Student: The target is the cell shape determination protein CcmA from Nonlabens.

Target sequence: MLKSKNQVDKKATNASQNRIGQGTEIEGDITSKGGFRIDGLLKGSLKTTGKVVIGREGRILGTLVCSNADIEGAFEGDMTVENLLSLKATAVVNGEVVTGKLMVEPGTEFNGSCTMNQGVKKLDTTKGGKKAGKTA

Starting minibinder: GPPLFVISNERGKLDIRSNDPSIREVRRPTDTTLWYRMRDEDGKIYYLLIVFRADGERLTLKLKFYKPEEVPELAQ

Computed backbone of the complex, before any changes:
Amino acid sequence: MLKSKNQVDKKATNASQNRIGQGTEIEGDITSKGGFRIDGLLKGSLKTTGKVVIGREGRILGTLVCSNADIEGAFEGDMTVENLLSLKATAVVNGEVVTGKLMVEPGTEFNGSCTMNQGVKKLDTTKGGKKAGKTA
Amino acid sequence: GPPLFVISNERGKLDIRSNDPSIREVRRPTDTTLWYRMRDEDGKIYYLLIVFRADGERLTLKLKFYKPEEVPELAQ
Repeated sequence: MLKSKNQVDKKATNASQNRIGQGTEIEGDITSKGGFRIDGLLKGSLKTTGKVVIGREGRILGTLVCSNADIEGAFEGDMTVENLLSLKATAVVNGEVVTGKLMVEPGTEFNGSCTMNQGVKKLDTTKGGKKAGKTA
Repeated sequence: GPPLFVISNERGKLDIRSNDPSIREVRRPTDTTLWYRMRDEDGKIYYLLIVFRADGERLTLKLKFYKPEEVPELAQ
């Protein structure tokens, strides 16, 4: 098959990895417990308790809620990362970020603000991780 | 490998660590501004500016990397 990146990408992530390949565009909302690698375009939301990697060609427009994230590509909107957000040298992030810890490489373009509460204690994929405003 | 900055919130205080020996100078010109001068593996100088605000134990920050020509006043 055309796994041109070979199996290395799958082995570099958790066993429950979900992959949105280059050229794929999704408009909608994804709720999961698994990890994700985004090499295509997601317009909407991705909320998971797993780790998310936005690859160099990947882009998310909207909302991201996850436990940890590695950003090589682009993000625009609101991002809540419970533990560690890692912005690689190629990353372009526009918007608002909430995370426990931020790691950045030189070259990162970050247009927005990052808020660090001392107690982003628990990832809540149904509430966006900041407050309980959208569920009862 | 590439230099890294690990930024975290320690009881409302900004904590920044870097394992990169290329950091040459750190300055804090105001209570809300911090910048780093760095040299990459190719010998090029660049800067990291962090502007931050604490509100209780909540820390909000903005950051940007600069080339020397973009901030000649920092090059002294």

Tutor: Every structure and outcome here is computed by a model, not measured in an experiment.

Student: The binder's Leu59, on strand 6, shares a backbone hydrogen bond with target Met116. In which direction does Leu59His push binding?

Tutor: Sharply downward, in the prediction. The mutant has no reliable bound structure, so contacts cannot explain why. The starting design remains the template, meaning the best design so far, on which each mutant is built.

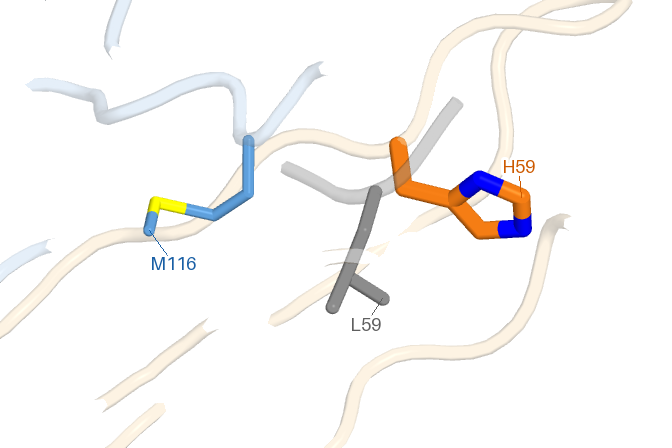
Leu59His beside target Met116, with the old side chain gray, the new one orange and the target blue. Only one of the repeated predictions is pictured each time, with dashes for its possible hydrogen bonds; only those that persist from model to model count as bonds in the text.

Student: Rank Leu59Thr, at that same backbone contact, against the template. Which binds more strongly?

Tutor: The template is predicted to. Thr59 keeps the bond to target Met116, so that bond doesn't explain the loss. Perhaps leucine's sizeable nonpolar side chain suits this spot better than either polar replacement.

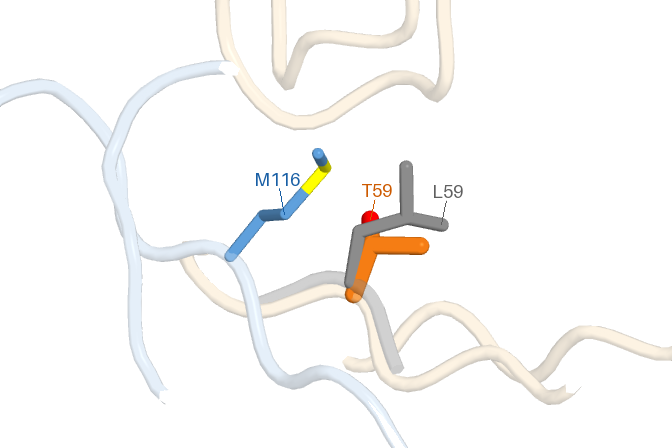
Leu59Thr beside target Met116.

Student: Binder Leu4, in a loop, touches target Met103 and Glu105, while Val6, on binder strand 1, touches target Lys101 and Met103. Is Leu4Tyr with Val6Glu an upgrade or a downgrade?

Tutor: A predicted upgrade, and the new template. Tyr4 rests against target Met103 and Glu6 against target Lys101. Elsewhere, binder Met38 gains contact with target Pro106, and binder Tyr46 with target Gly107. A negative charge near lysine and a ring against methionine could both help, but neither substitution can be credited alone.

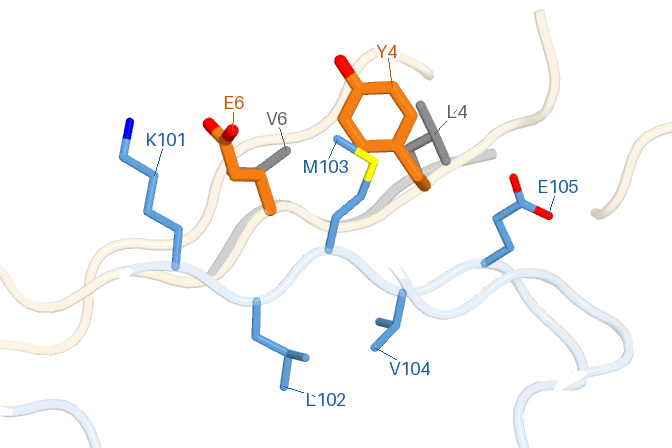
Leu4Tyr and Val6Glu with target residues Lys101 through Glu105.

Student: Binder Phe65, on strand 6, lies against the target from Val104 through Thr108. Which way does Phe65Tyr move binding?

Tutor: Far downward, as modelled, and no dependable bound arrangement emerges. Tyrosine adds only a hydroxyl, so I infer that the site lacks either room or a hydrogen-bond partner for it.

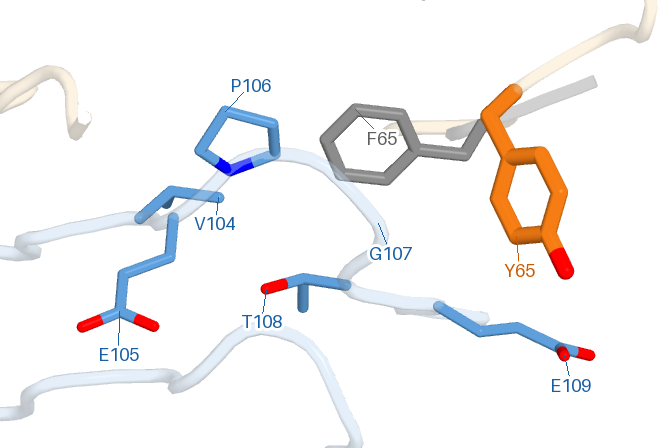
Phe65Tyr with target residues Val104 through Glu109.

Student: Binder Arg39, on strand 4, grazes target Pro106, and Leu59 has its backbone bond to target Met116. Which binds more strongly, the template or Arg39Ile with Leu59Ala?

Tutor: The template, by prediction. Ile39 makes no lasting target contact, Ala59 keeps the backbone bond, and binder Tyr46 loses target Gly107. The result fits a preference for leucine at 59, though either substitution could be responsible.

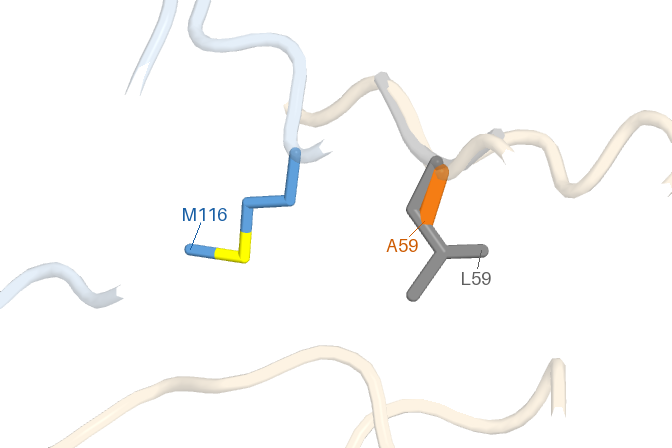
Leu59Ala beside target Met116, with the old binder superimposed on the new pose.

Student: Is Phe65Val, replacing the ring that lies along target Val104 through Thr108, a step up or down?

Tutor: A large predicted step down. Val65 only brushes target Thr108, and is probably too short to cover the surface that the ring reaches.

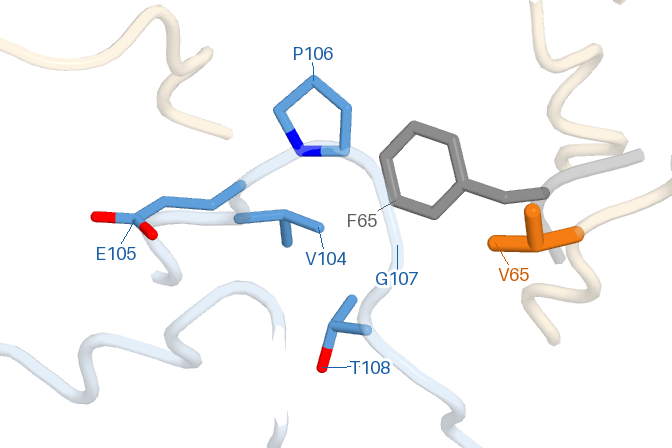
Phe65Val with target residues Val104 through Thr108.

Student: And where does Phe65Leu, replacing the same ring, push binding?

Tutor: Steeply downward, the model says. Leu65 contacts only target Gly107. Being hydrophobic is apparently not enough. Together, the substitutions here suggest a need for a broad, flat ring without a polar tip.

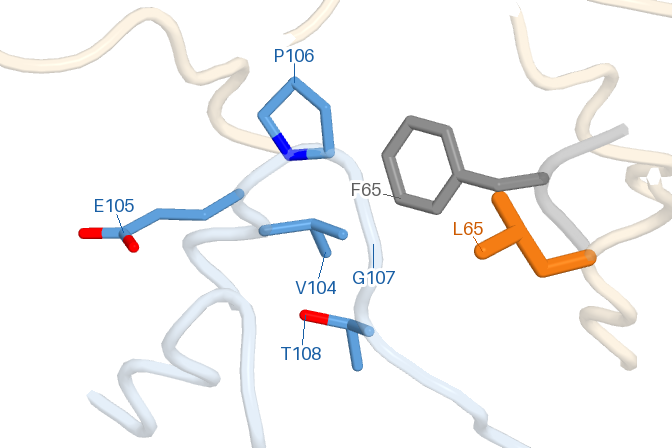
Phe65Leu with target residues Val104 through Thr108.

Student: Binder Leu63, also on strand 6, sits against target Phe110. How does Leu63Arg rank against the template?

Tutor: The template is expected to bind far more strongly. The mutant cannot be placed on the target with confidence. A likely reason is the cost of taking a charged group out of water and into a nonpolar contact.

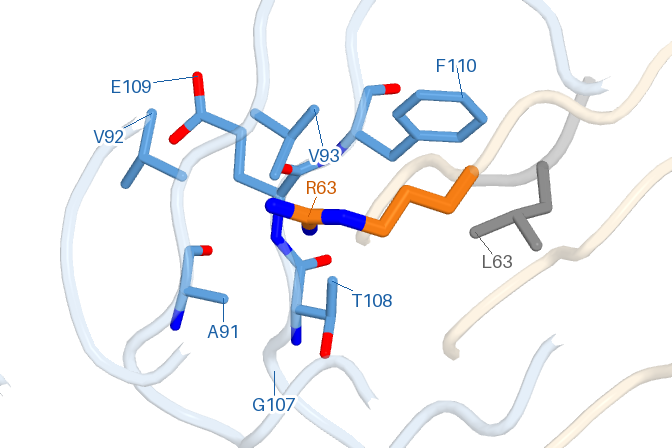
Leu63Arg superimposed on the earlier design's pose, with target Ala91 through Val93 and Gly107 through Phe110.

Student: Binder Tyr46, on strand 5, touches the target loop at Pro106 and Gly107. Is Tyr46Trp an upgrade or a downgrade?

Tutor: A computed upgrade, so Trp46 joins the template. It touches the same target residues. Aromatic faces pack well against proline and the exposed backbone of glycine, and the larger ring system may cover them more fully.

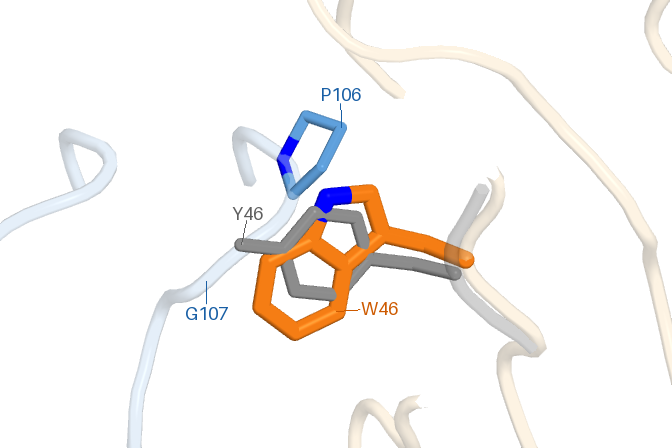
Tyr46Trp with target Pro106 and Gly107.

Student: Binder Met38, on strand 4, also touches target Pro106. In which direction does Met38Trp push binding?

Tutor: Downward, according to the prediction. Trp38 still meets target Pro106, and binder Pro3 now does too, but binder Asp40 loses that contact and Trp46 loses both target Pro106 and Gly107. A second bulky ring may crowd out its neighbours. The template keeps Met38.

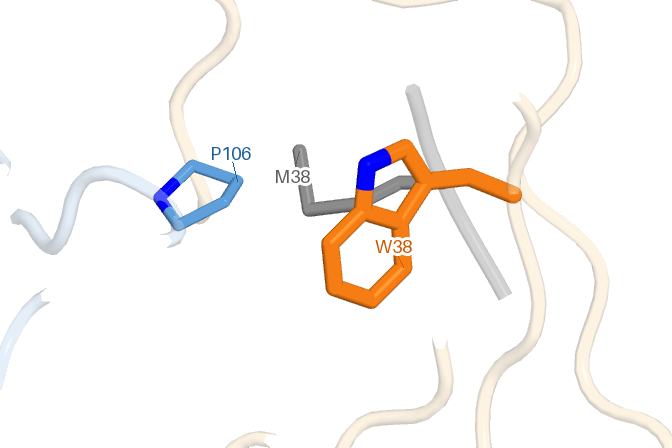
Met38Trp beside target Pro106.

Student: Binder Glu6 lies against target Lys101 and forms a salt bridge with it. Which binds more strongly, Glu6Asp or the template?

Tutor: The template is modelled as stronger. Asp6 loses the bridge and only skims target Leu102 and Met103, while binder Pro3 picks up target Pro106. The charge is unchanged, so the shorter reach is the likely problem.

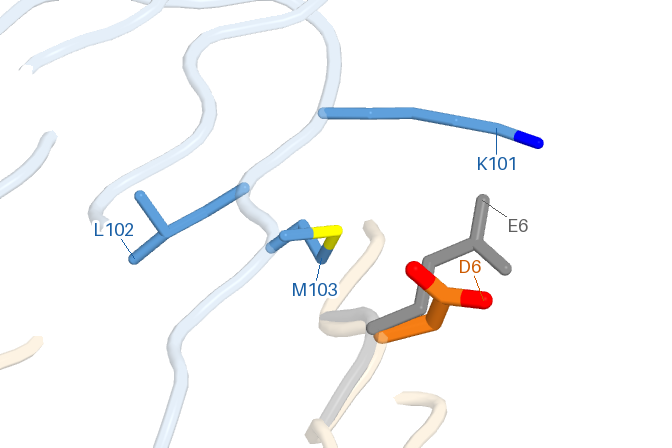
Glu6Asp with target Lys101, Leu102 and Met103.

Student: Binder Ser8, on strand 1, touches target Lys101 too. Is Ser8Phe an upgrade or a downgrade?

Tutor: A large predicted downgrade. Phe8 still touches that lysine, so the contacts leave the loss unexplained. There may be too little room for a ring.

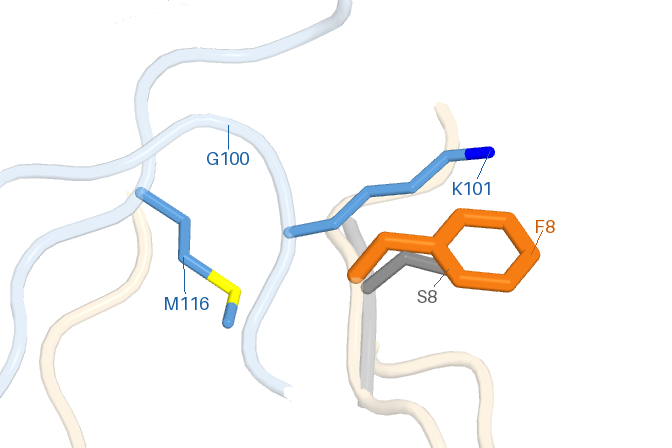
Ser8Phe with target Gly100, Lys101 and Met116.

Student: Binder Arg58, on strand 6, leans on target Thr115. Which way does Arg58Asn move binding?

Tutor: Predicted binding stays about where it is, and the template keeps Arg58. Asn58 instead touches and hydrogen-bonds to target Asn117, so one contact may roughly make up for the other.

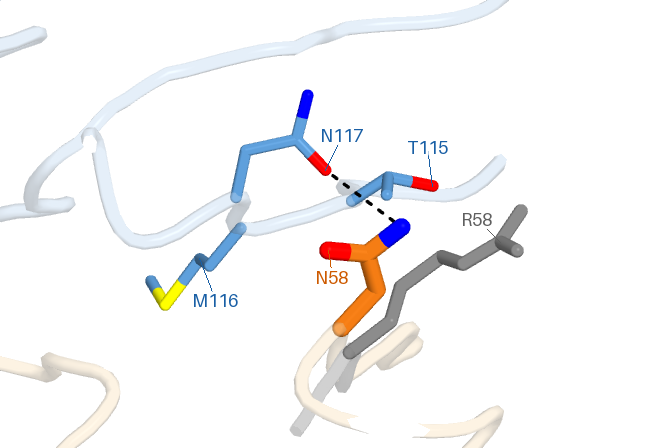
Arg58Asn with target Thr115, Met116 and Asn117.

Student: Binder Tyr4 touches target Met103, and Trp46 covers target Pro106 and Gly107. How does Tyr4Leu with Trp46Tyr rank against the template?

Tutor: The template is predicted to bind much more strongly. Leu4 still meets target Met103, while Tyr46 keeps target Pro106 but not Gly107. Since Tyr46Trp helps on its own, reversing it probably explains some of the drop. The share due to position 4 is less certain.

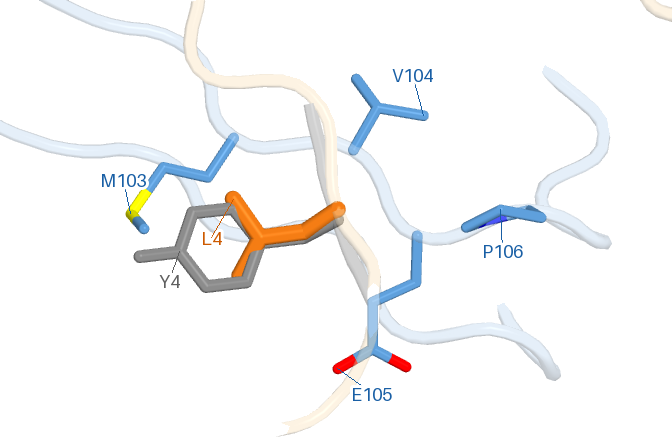
Tyr4Leu with target residues Met103 through Pro106.

Student: Binder Leu61, on strand 6, shares a backbone hydrogen bond with target Cys114 and nestles against it and target Met116. Is Leu61Asn a step up or down?

Tutor: A step down, as computed. Asn61 keeps the backbone bond and adds a hydrogen bond to the backbone of target Cys114, but the packing disappears, and binder Asn9 loses touch with target Gln118. The polar bond apparently doesn't repay the lost nonpolar contact.

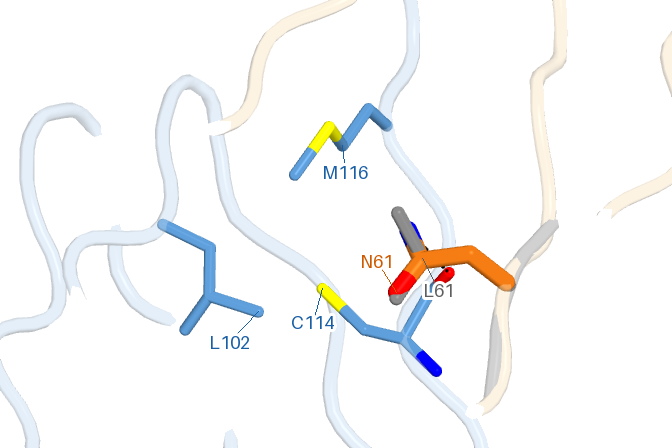
Leu61Asn with target Leu102, Cys114 and Met116.

Student: Binder Phe5, on strand 1, makes a backbone hydrogen bond with target Val104. In which direction does Phe5Ile push binding?

Tutor: Upward, in the prediction, and Ile5 enters the template. It keeps the bond and adds side-chain contact with target Val104, although binder Glu6 no longer packs against target Lys101. Isoleucine is branched near the backbone, which suits strands, and it may fit more snugly beside valine.

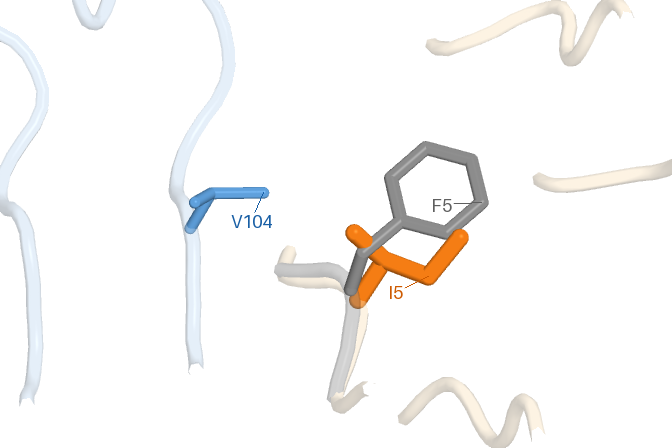
Phe5Ile beside target Val104.

Student: Which design is best overall?

Tutor: The one carrying Leu4Tyr, Phe5Ile, Val6Glu and Tyr46Trp. It is predicted to bind far better than the start, and its modelled interface is confident.

Its sequence: GPPYIEISNERGKLDIRSNDPSIREVRRPTDTTLWYRMRDEDGKIWYLLIVFRADGERLTLKLKFYKPEEVPELAQ

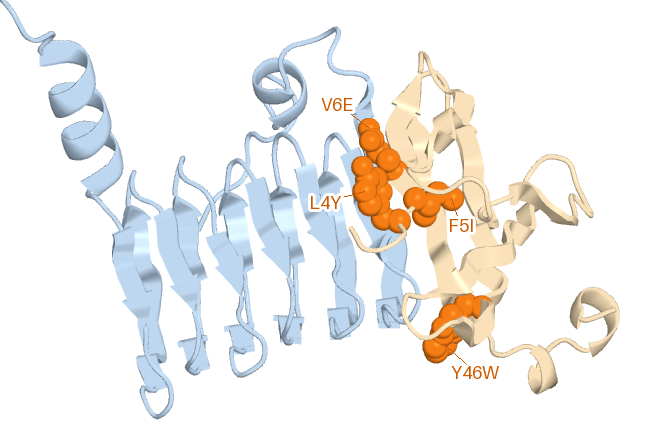
The whole final complex, with the target pale blue, the binder pale orange and the side chains that differ from the start as orange spheres.

Student: So what does this target want from a binder?

Tutor: The predictions favor two binder strands that pair with the target's backbone. On strand 1, Ile5 and Ile7 bond to target Val104 and Leu102. On strand 6, Leu59 and Leu61 bond to target Met116 and Cys114.

Along these strands they favor nonpolar side chains, with isoleucine at binder position 5 and leucine at 59, 61 and 63, plus a glutamate at 6, long enough to form a salt bridge with target Lys101. Around the target's Pro106 loop, they favor the binder's aromatic Phe65 and Trp46, with the slimmer Met38 alongside. Binder Tyr4 against target Met103 belongs to the best design, though its effect is never isolated, and position 58 accepts arginine or asparagine.

They argue against polar or charged replacements for those leucines, a smaller side chain or an added hydroxyl at 65, a shorter acid at 6, and bulky rings at 8 or 38.